Q: What are the target and the starting design, and how do they sit together?

A: The target is coiled-coil-helix-coiled-coil-helix domain-containing protein 7 from Araneoidea, and the binder is an 80-residue miniprotein. All structures and binding effects here are model predictions, with no experiment behind them.

Q: Take this as the target sequence: MADFHQISNAERYEEAKKQFKERSERINPCVKERDLSLKCLDEFYYARRKCQPFFDNYNNCRKFWNFVTKERRKEGIKPYIPPPEEREQLKTEYLPRFKA

And this as the starting binder: GDDDDEEEDKSFVNWAINVLIDIETDAKLLVEIIAESVPKSGNKSKKAIKFVKKLKKLLKKLKKIVIKLIKKLLDWLKNR

Predicted starting complex, target first:
């Protein structure tokens, strides 16, 4: 209740956008790769094939992190989806297993 | 060539499906944030309604992405 008296709707909107971005990135390791692929499609309206490397990059990102998540489920390591702060380390640890 | 088209078509379709799954997940997340942002009582006030309307603009951005993907998939089907 007091929040509406002290915080404008513009400020609430910016906080909601921040929360959306943070929560989305926490559950989706591939947001950047997705956004790059969509940006490519916007820039090359008629040229789906020029964006194929970006589609492949997103698809590969998704395959890798799905593999990591499945392994963590098998091992009972929560959270199953690796949090953002651990992803660079986990990439180094799991990439050899993914390629094996 | 048929080989090039087949591999690119599989990759493009897989990309589109995965992006649509992402959008579904993001839409659910945004609905949760909208629900958390509305006061328990008195949520019919003009101020609260206006705030929720601004949050629905984020959902409109997701809708635009869905429409774009569907249009690209339809173009792909037409030109196969």
């Amino acid at each position: 209740m007091a929040d509406f008296h002290q915080i404008s709707n513009a400020e609430r909107y910016e906080e909601a956008k921040k929360q959306f971005k943070e929560r989305s990135e926490r559950i989706n390791p591939c947001v950047k790769e997705r956004d790059l692929s969509l940006k490519c499609l916007d820039e090359f309206y008629y040229a789906r094939r020029k964006c194929q490397p970006f589609f492949d990059n997103y698809n590969n990102c998704r395959k890798f992190w799905n593999f990591v998540t499945k392994e963590r489920r098998k091992e009972g390591i929560k959270p199953y989806i690796p949090p953002p702060e651990e992803r660079e380390q986990l990439k180094t640890e799991y990439l050899p297993r993914f390629k094996a | 060539g048929d080989d090039d088209d087949e591999e690119e078509d599989k990759s493009f379709v897989n990309w589109a499906i995965n992006v649509l799954i992402d959008i579904e997940t993001d839409a659910k997340l945004l609905v949760e944030i909208i629900a958390e942002s509305v006061p328990k009582s008195g949520n019919k006030s003009k101020k609260a309604i206006k705030f929720v309307k601004k949050l629905k603009k984020l959902l409109k951005k997701l809708k635009k992405i869905v429409i774009k993907l569907i249009k690209k998939l339809l173009d792909w089907l037409k030109n196969r």

Which residues meet?

A: The binder's first helix makes most of the contacts. Its acidic residues pair with target Arg23, Arg34, Arg48, Arg49 and Arg62. Binder Trp15 lies against target Ser37, Leu38, Leu41, Phe55 and Tyr58, while binder Leu29, Leu30 and Ile33 gather around target Phe20. The second helix adds scattered contacts.

Q: What comes of changing leucine 30 to aspartate and lysine 68 to tyrosine?

A: The pair is predicted to be very harmful. Binder Asp30 still meets target Phe20, but puts a charge against a hydrophobic ring, probably a poor match. Binder Tyr68 loses lysine's salt bridge to target Asp42. Neither substitution is tested alone.

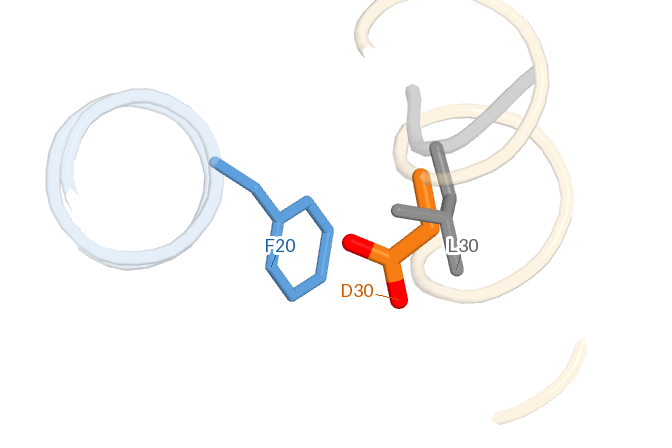
Binder leucine 30 to aspartate beside target Phe20, with the old side chain gray, the new one orange and target residues blue. Only one of the repeated predictions is pictured each time, with dashes for its possible hydrogen bonds; the text follows the consensus of the predictions, so the two can differ.

Q: And isoleucine 33 to leucine, glutamate 36 to arginine and isoleucine 65 to valine?

A: This variant is inferior by the score. Binder Leu33 keeps target Phe20 and Arg23 but loses Ala16 and Gln19, and the smaller binder Val65 leaves target Leu38. Binder Arg36 replaces a salt bridge to target Arg23 with a neighboring positive charge, so repulsion may contribute.

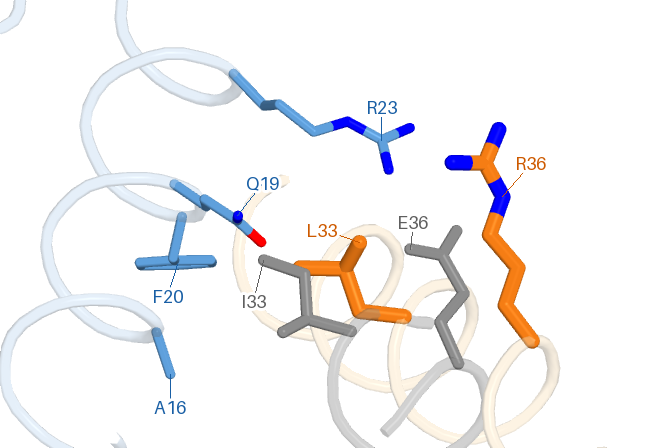
Binder isoleucine 33 to leucine and glutamate 36 to arginine, with target Ala16, Gln19, Phe20 and Arg23.

Q: How about asparagine 14 to glutamine with lysine 47 to tyrosine?

A: They are predicted to be harmless. Binder Gln14 rests against target Asn59 instead of hydrogen bonding to it, and binder Tyr47 gives up a backbone hydrogen bond with target Asn9. Both bonds seem dispensable.

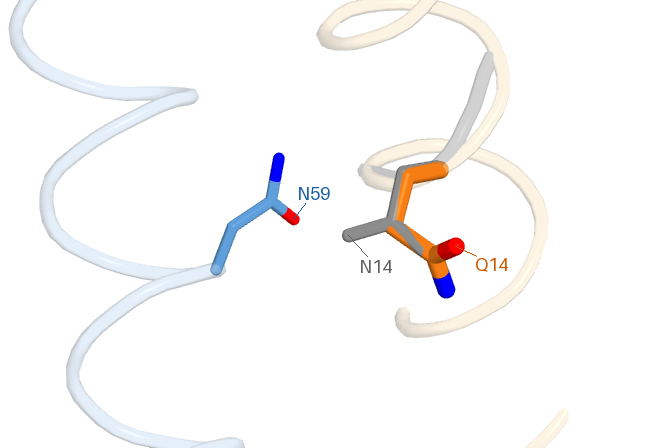
Binder asparagine 14 to glutamine, with target Asn59.

Q: What of aspartate 22 to asparagine and isoleucine 65 to phenylalanine?

A: By the score, little changes. Binder Asp22 bridges target Arg34 and Arg62 and hydrogen bonds to Asn28 and Tyr58, whereas neutral Asn22 only grazes them. Binder Phe65 loses target Leu38. A new hydrogen bond from binder Asp26 to target Asn28 may partly compensate.

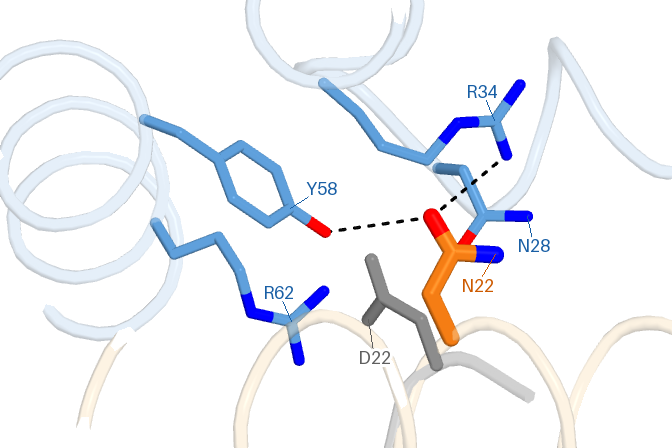
Binder aspartate 22 to asparagine, with target Asn28, Arg34, Tyr58 and Arg62.

Q: Suppose we change isoleucine 33 to lysine, lysine 68 to glutamate and lysine 72 to isoleucine?

A: The set is predicted to be harmless, though the running best remains the starting design. Binder Lys33 trades its packing for a hydrogen bond to target Gln19. Binder positions 68 and 72 let go of target Asp42, Leu41 and Tyr45, suggesting that these second-helix contacts matter little.

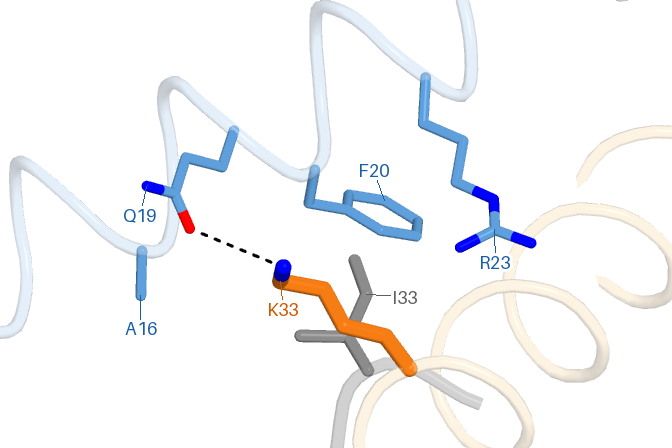
Binder isoleucine 33 to lysine, with target Ala16, Gln19, Phe20 and Arg23.

Q: Next, aspartate 5 to glutamate and lysine 56 to arginine?

A: Superior by the score, this becomes the running best, and both substitutions carry forward. The longer binder Glu5 loses the salt bridge to target Arg49, while binder Asp9 gains one to that same arginine. Binder position 56 has no lasting target contact either way. This handover does not clearly explain the gain.

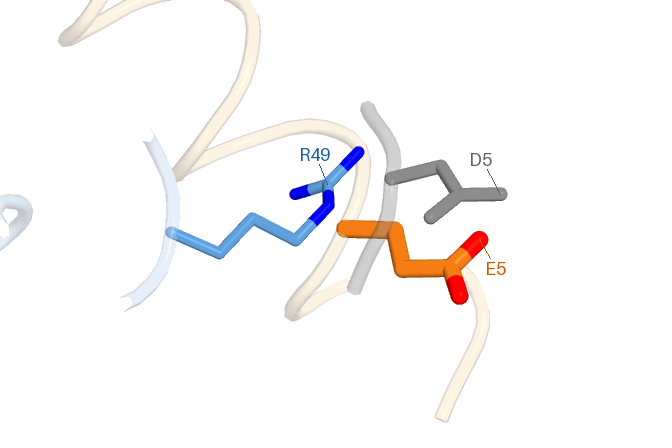
Binder aspartate 5 to glutamate, with target Arg49.

Q: On that design, what about glutamate 8 to aspartate, valine 19 to leucine and leucine 29 to phenylalanine?

A: The result is far inferior by the score. The shorter binder Asp8 keeps target Gln52 but loses its salt bridge to Arg49. Binder Leu19 now packs against target Arg34 and Leu38, and binder Phe29 adds target Ile27. Despite those extra contacts, the bulkier side chains may fit poorly.

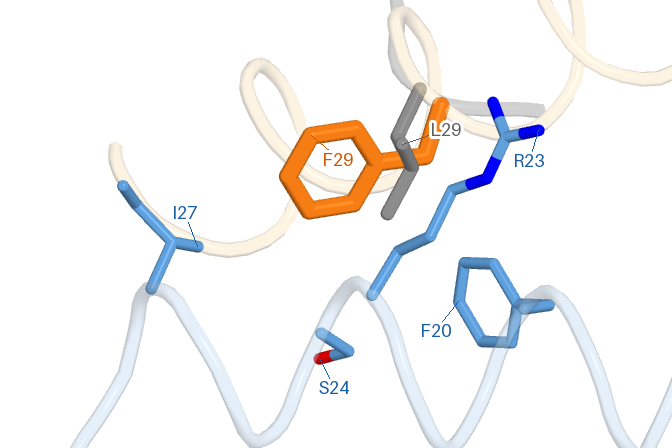
Binder leucine 29 to phenylalanine, with target Phe20, Arg23, Ser24 and Ile27.

Q: And glutamate 5 to aspartate, isoleucine 21 to proline and leucine 30 to valine?

A: Together they are predicted to be very harmful. Binder Asp5 still just brushes target Arg49, and binder Val30 still meets target Phe20. Binder Pro21 loses only a faint contact with target Arg62, but proline lacks the backbone hydrogen a helix needs. Distortion could explain why binder Ser11 loses hydrogen bonds to target Gln52 and Asn59.

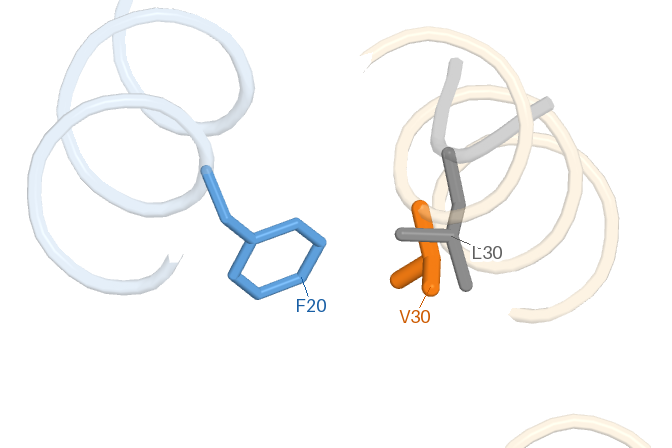
Binder leucine 30 to valine, with target Phe20.

Q: What happens with aspartate 22 to proline and isoleucine 33 to leucine?

A: This is far inferior by the score, and the binder cannot be placed reliably, so its new contacts are unknown. Binder position 22 tolerates asparagine in an earlier trial, which makes proline's disruption of the helix a likelier cause than the lost charge. Binder Leu33 may also contribute.

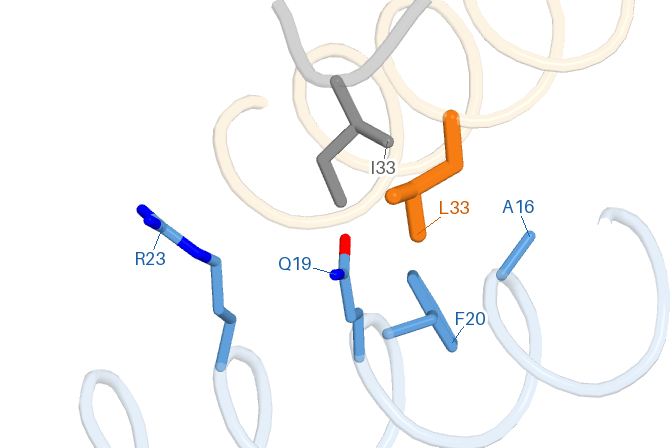
Binder isoleucine 33 to leucine, with target Ala16, Gln19, Phe20 and Arg23.

Q: How do glutamate 6 to leucine, aspartate 26 to asparagine and leucine 29 to isoleucine fare?

A: They are predicted to be helpful, and all three enter the running best. Binder Asn26 loses the salt bridge to target Arg34 but keeps its Ser24 hydrogen bond and Phe20 packing. A neutral amide may sit more comfortably by that ring. Binder Ile29 retains target Phe20, Arg23 and Ser24, and binder position 6 stays clear of the target. Binder Thr25 also gains target Ile27. No single substitution can take the credit.

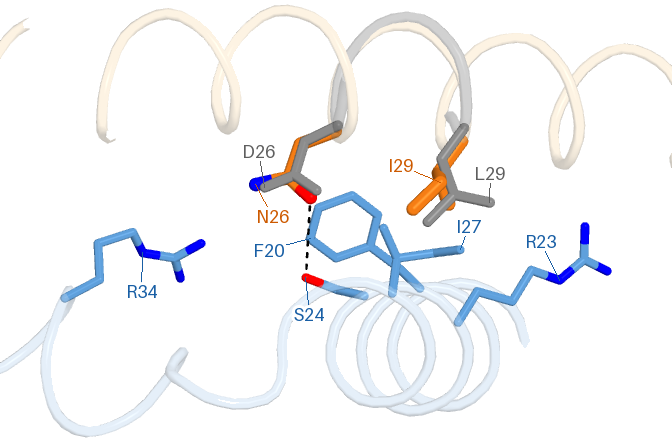
Binder leucine 29 to isoleucine and aspartate 26 to asparagine, with target Phe20, Arg23, Ser24, Ile27 and Arg34.

Q: What about glutamate 5 to arginine, tryptophan 15 to lysine and isoleucine 33 to leucine?

A: Predicted to be very harmful, they leave no dependable binding arrangement. Binder Trp15 covers a largely hydrophobic patch and hydrogen bonds to target Ser37, and a slender, charged lysine probably cannot replace it. Binder Arg5 could also repel target Arg49, and the share of binder Leu33 is unknown.

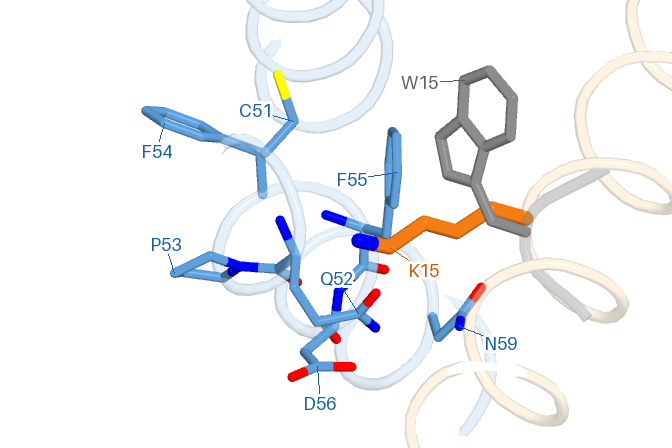
Binder tryptophan 15 to lysine, laid onto the earlier design's pose, with target Cys51, Gln52, Pro53, Phe54, Phe55, Asp56 and Asn59.

Q: And asparagine 26 to aspartate with glutamate 32 to glutamine?

A: By the score, the pair is far inferior. Binder Asp26 regains its salt bridge to target Arg34, while binder position 32 only skims target Arg23 before and after. Burying a charge beside target Phe20 may cost more than the bridge repays, though removing an acid near target Arg23 could also matter.

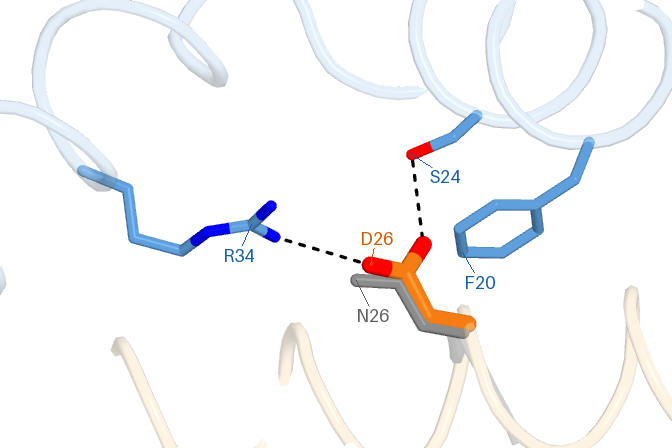
Binder asparagine 26 to aspartate, with target Phe20, Ser24 and Arg34.

Q: What follows from aspartate 9 to methionine, tryptophan 15 to leucine and aspartate 22 to asparagine?

A: The combination is predicted to be very harmful, with no trustworthy placement of the binder. Binder Leu15 is hydrophobic but lacks tryptophan's broad ring and hydrogen-bonding nitrogen. Binder Met9 cannot form salt bridges to target Arg48 and Arg49, nor can binder Asn22 to target Arg34. These losses may add up.

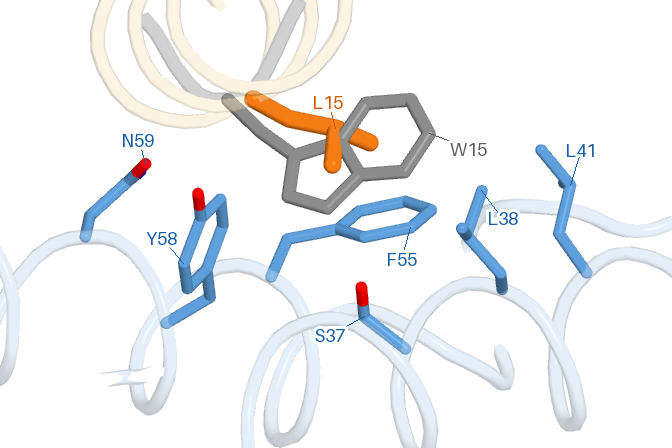
Binder tryptophan 15 to leucine, laid onto the earlier design's pose, with target Ser37, Leu38, Leu41, Phe55, Tyr58 and Asn59.

Q: How about glutamate 8 to lysine and isoleucine 33 to threonine?

A: This variant is about level with the running best by the score and is not kept. Binder Lys8 lies against target Arg49 and Gln52 without a salt bridge, and binder Glu5 takes over the pairing with that arginine. Binder Thr33 exchanges packing for a hydrogen bond to target Arg23. Both losses may thus be offset.

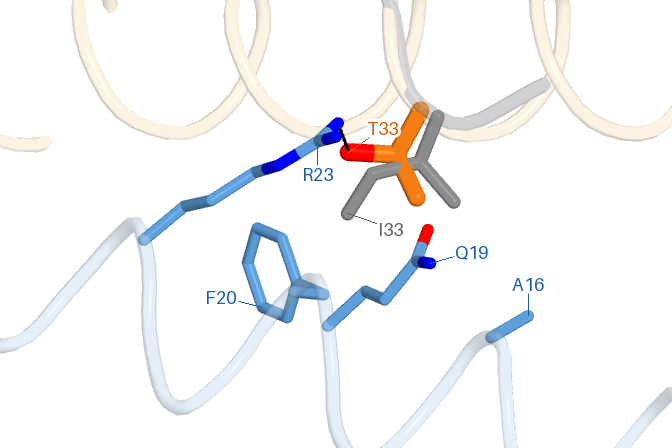
Binder isoleucine 33 to threonine, with target Ala16, Gln19, Phe20 and Arg23.

Q: And serine 11 to asparagine, phenylalanine 12 to leucine and asparagine 14 to arginine?

A: They are predicted to be harmless, without displacing the running best. Binder Asn11 preserves the hydrogen bonds to target Gln52, Asp56 and Asn59. Binder Leu12 keeps target Phe55 but loses Arg48, which also parts from binder Asp9. Binder position 14 remains marginal to target Asn59.

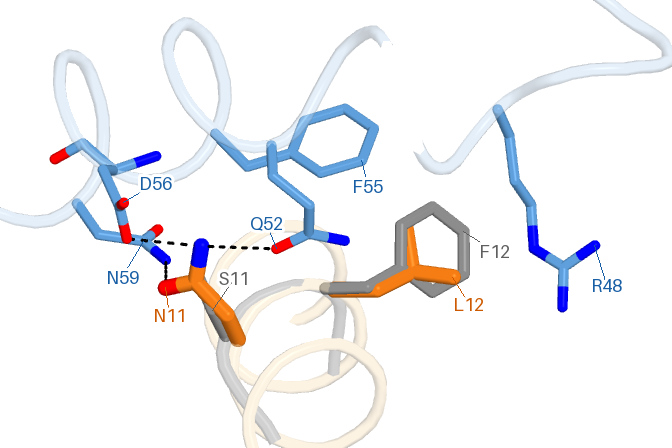
Binder serine 11 to asparagine and phenylalanine 12 to leucine, with target Arg48, Gln52, Phe55, Asp56 and Asn59.

Q: What about aspartate 9 to glutamate and glutamate 32 to lysine?

A: The design is far inferior by the score. Binder Glu9 keeps the charge yet loses both salt bridges, to target Arg48 and Arg49, suggesting that side-chain length matters. Binder Lys32 hardly meets target Arg23 but brings a like charge near it. Either could be responsible.

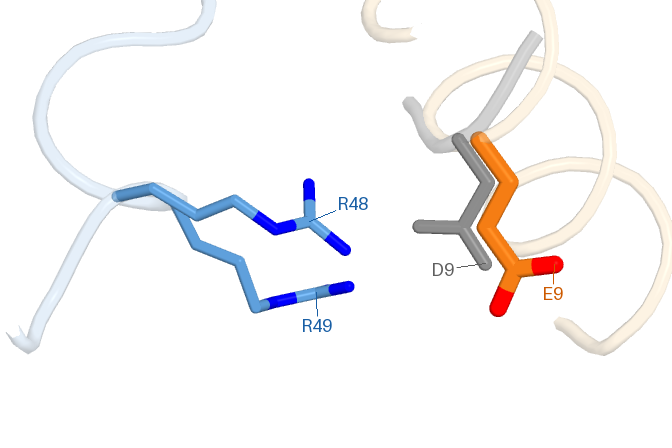
Binder aspartate 9 to glutamate, with target Arg48 and Arg49.

Q: Which design is best overall?

A: It carries aspartate 5 to glutamate, glutamate 6 to leucine, aspartate 26 to asparagine, leucine 29 to isoleucine and lysine 56 to arginine. It is far superior to the start by the score, with a confidently predicted interface along the first helix.

Its sequence is: GDDDELEEDKSFVNWAINVLIDIETNAKILVEIIAESVPKSGNKSKKAIKFVKKLRKLLKKLKKIVIKLIKKLLDWLKNR

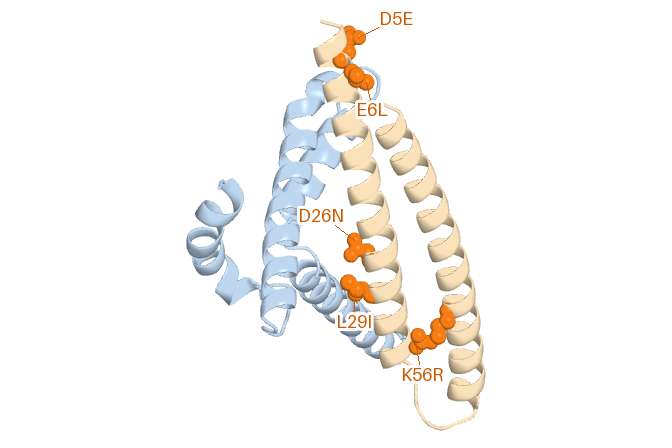
The final complex, with the target pale blue, the binder pale orange and side chains that differ from the start as orange spheres.

Q: What does this target want from a binder?

A: The predictions favor an unbroken helix with binder Trp15 on the patch around target Leu38, Leu41, Phe55 and Tyr58, and binder Asp9 facing target Arg48 and Arg49. They accept serine or asparagine at binder position 11 for hydrogen bonding, and phenylalanine or leucine at 12 against target Phe55. Near target Phe20, they favor binder Asn26, Ile29 and Leu30, while position 33 tolerates some polar side chains.

They lean toward keeping binder Glu32 and Glu36 near target Arg23, and against mid-helix prolines, replacing binder Trp15, or added bulk at binder positions 19 and 29. Since every trial combines substitutions, each of these preferences is an inference.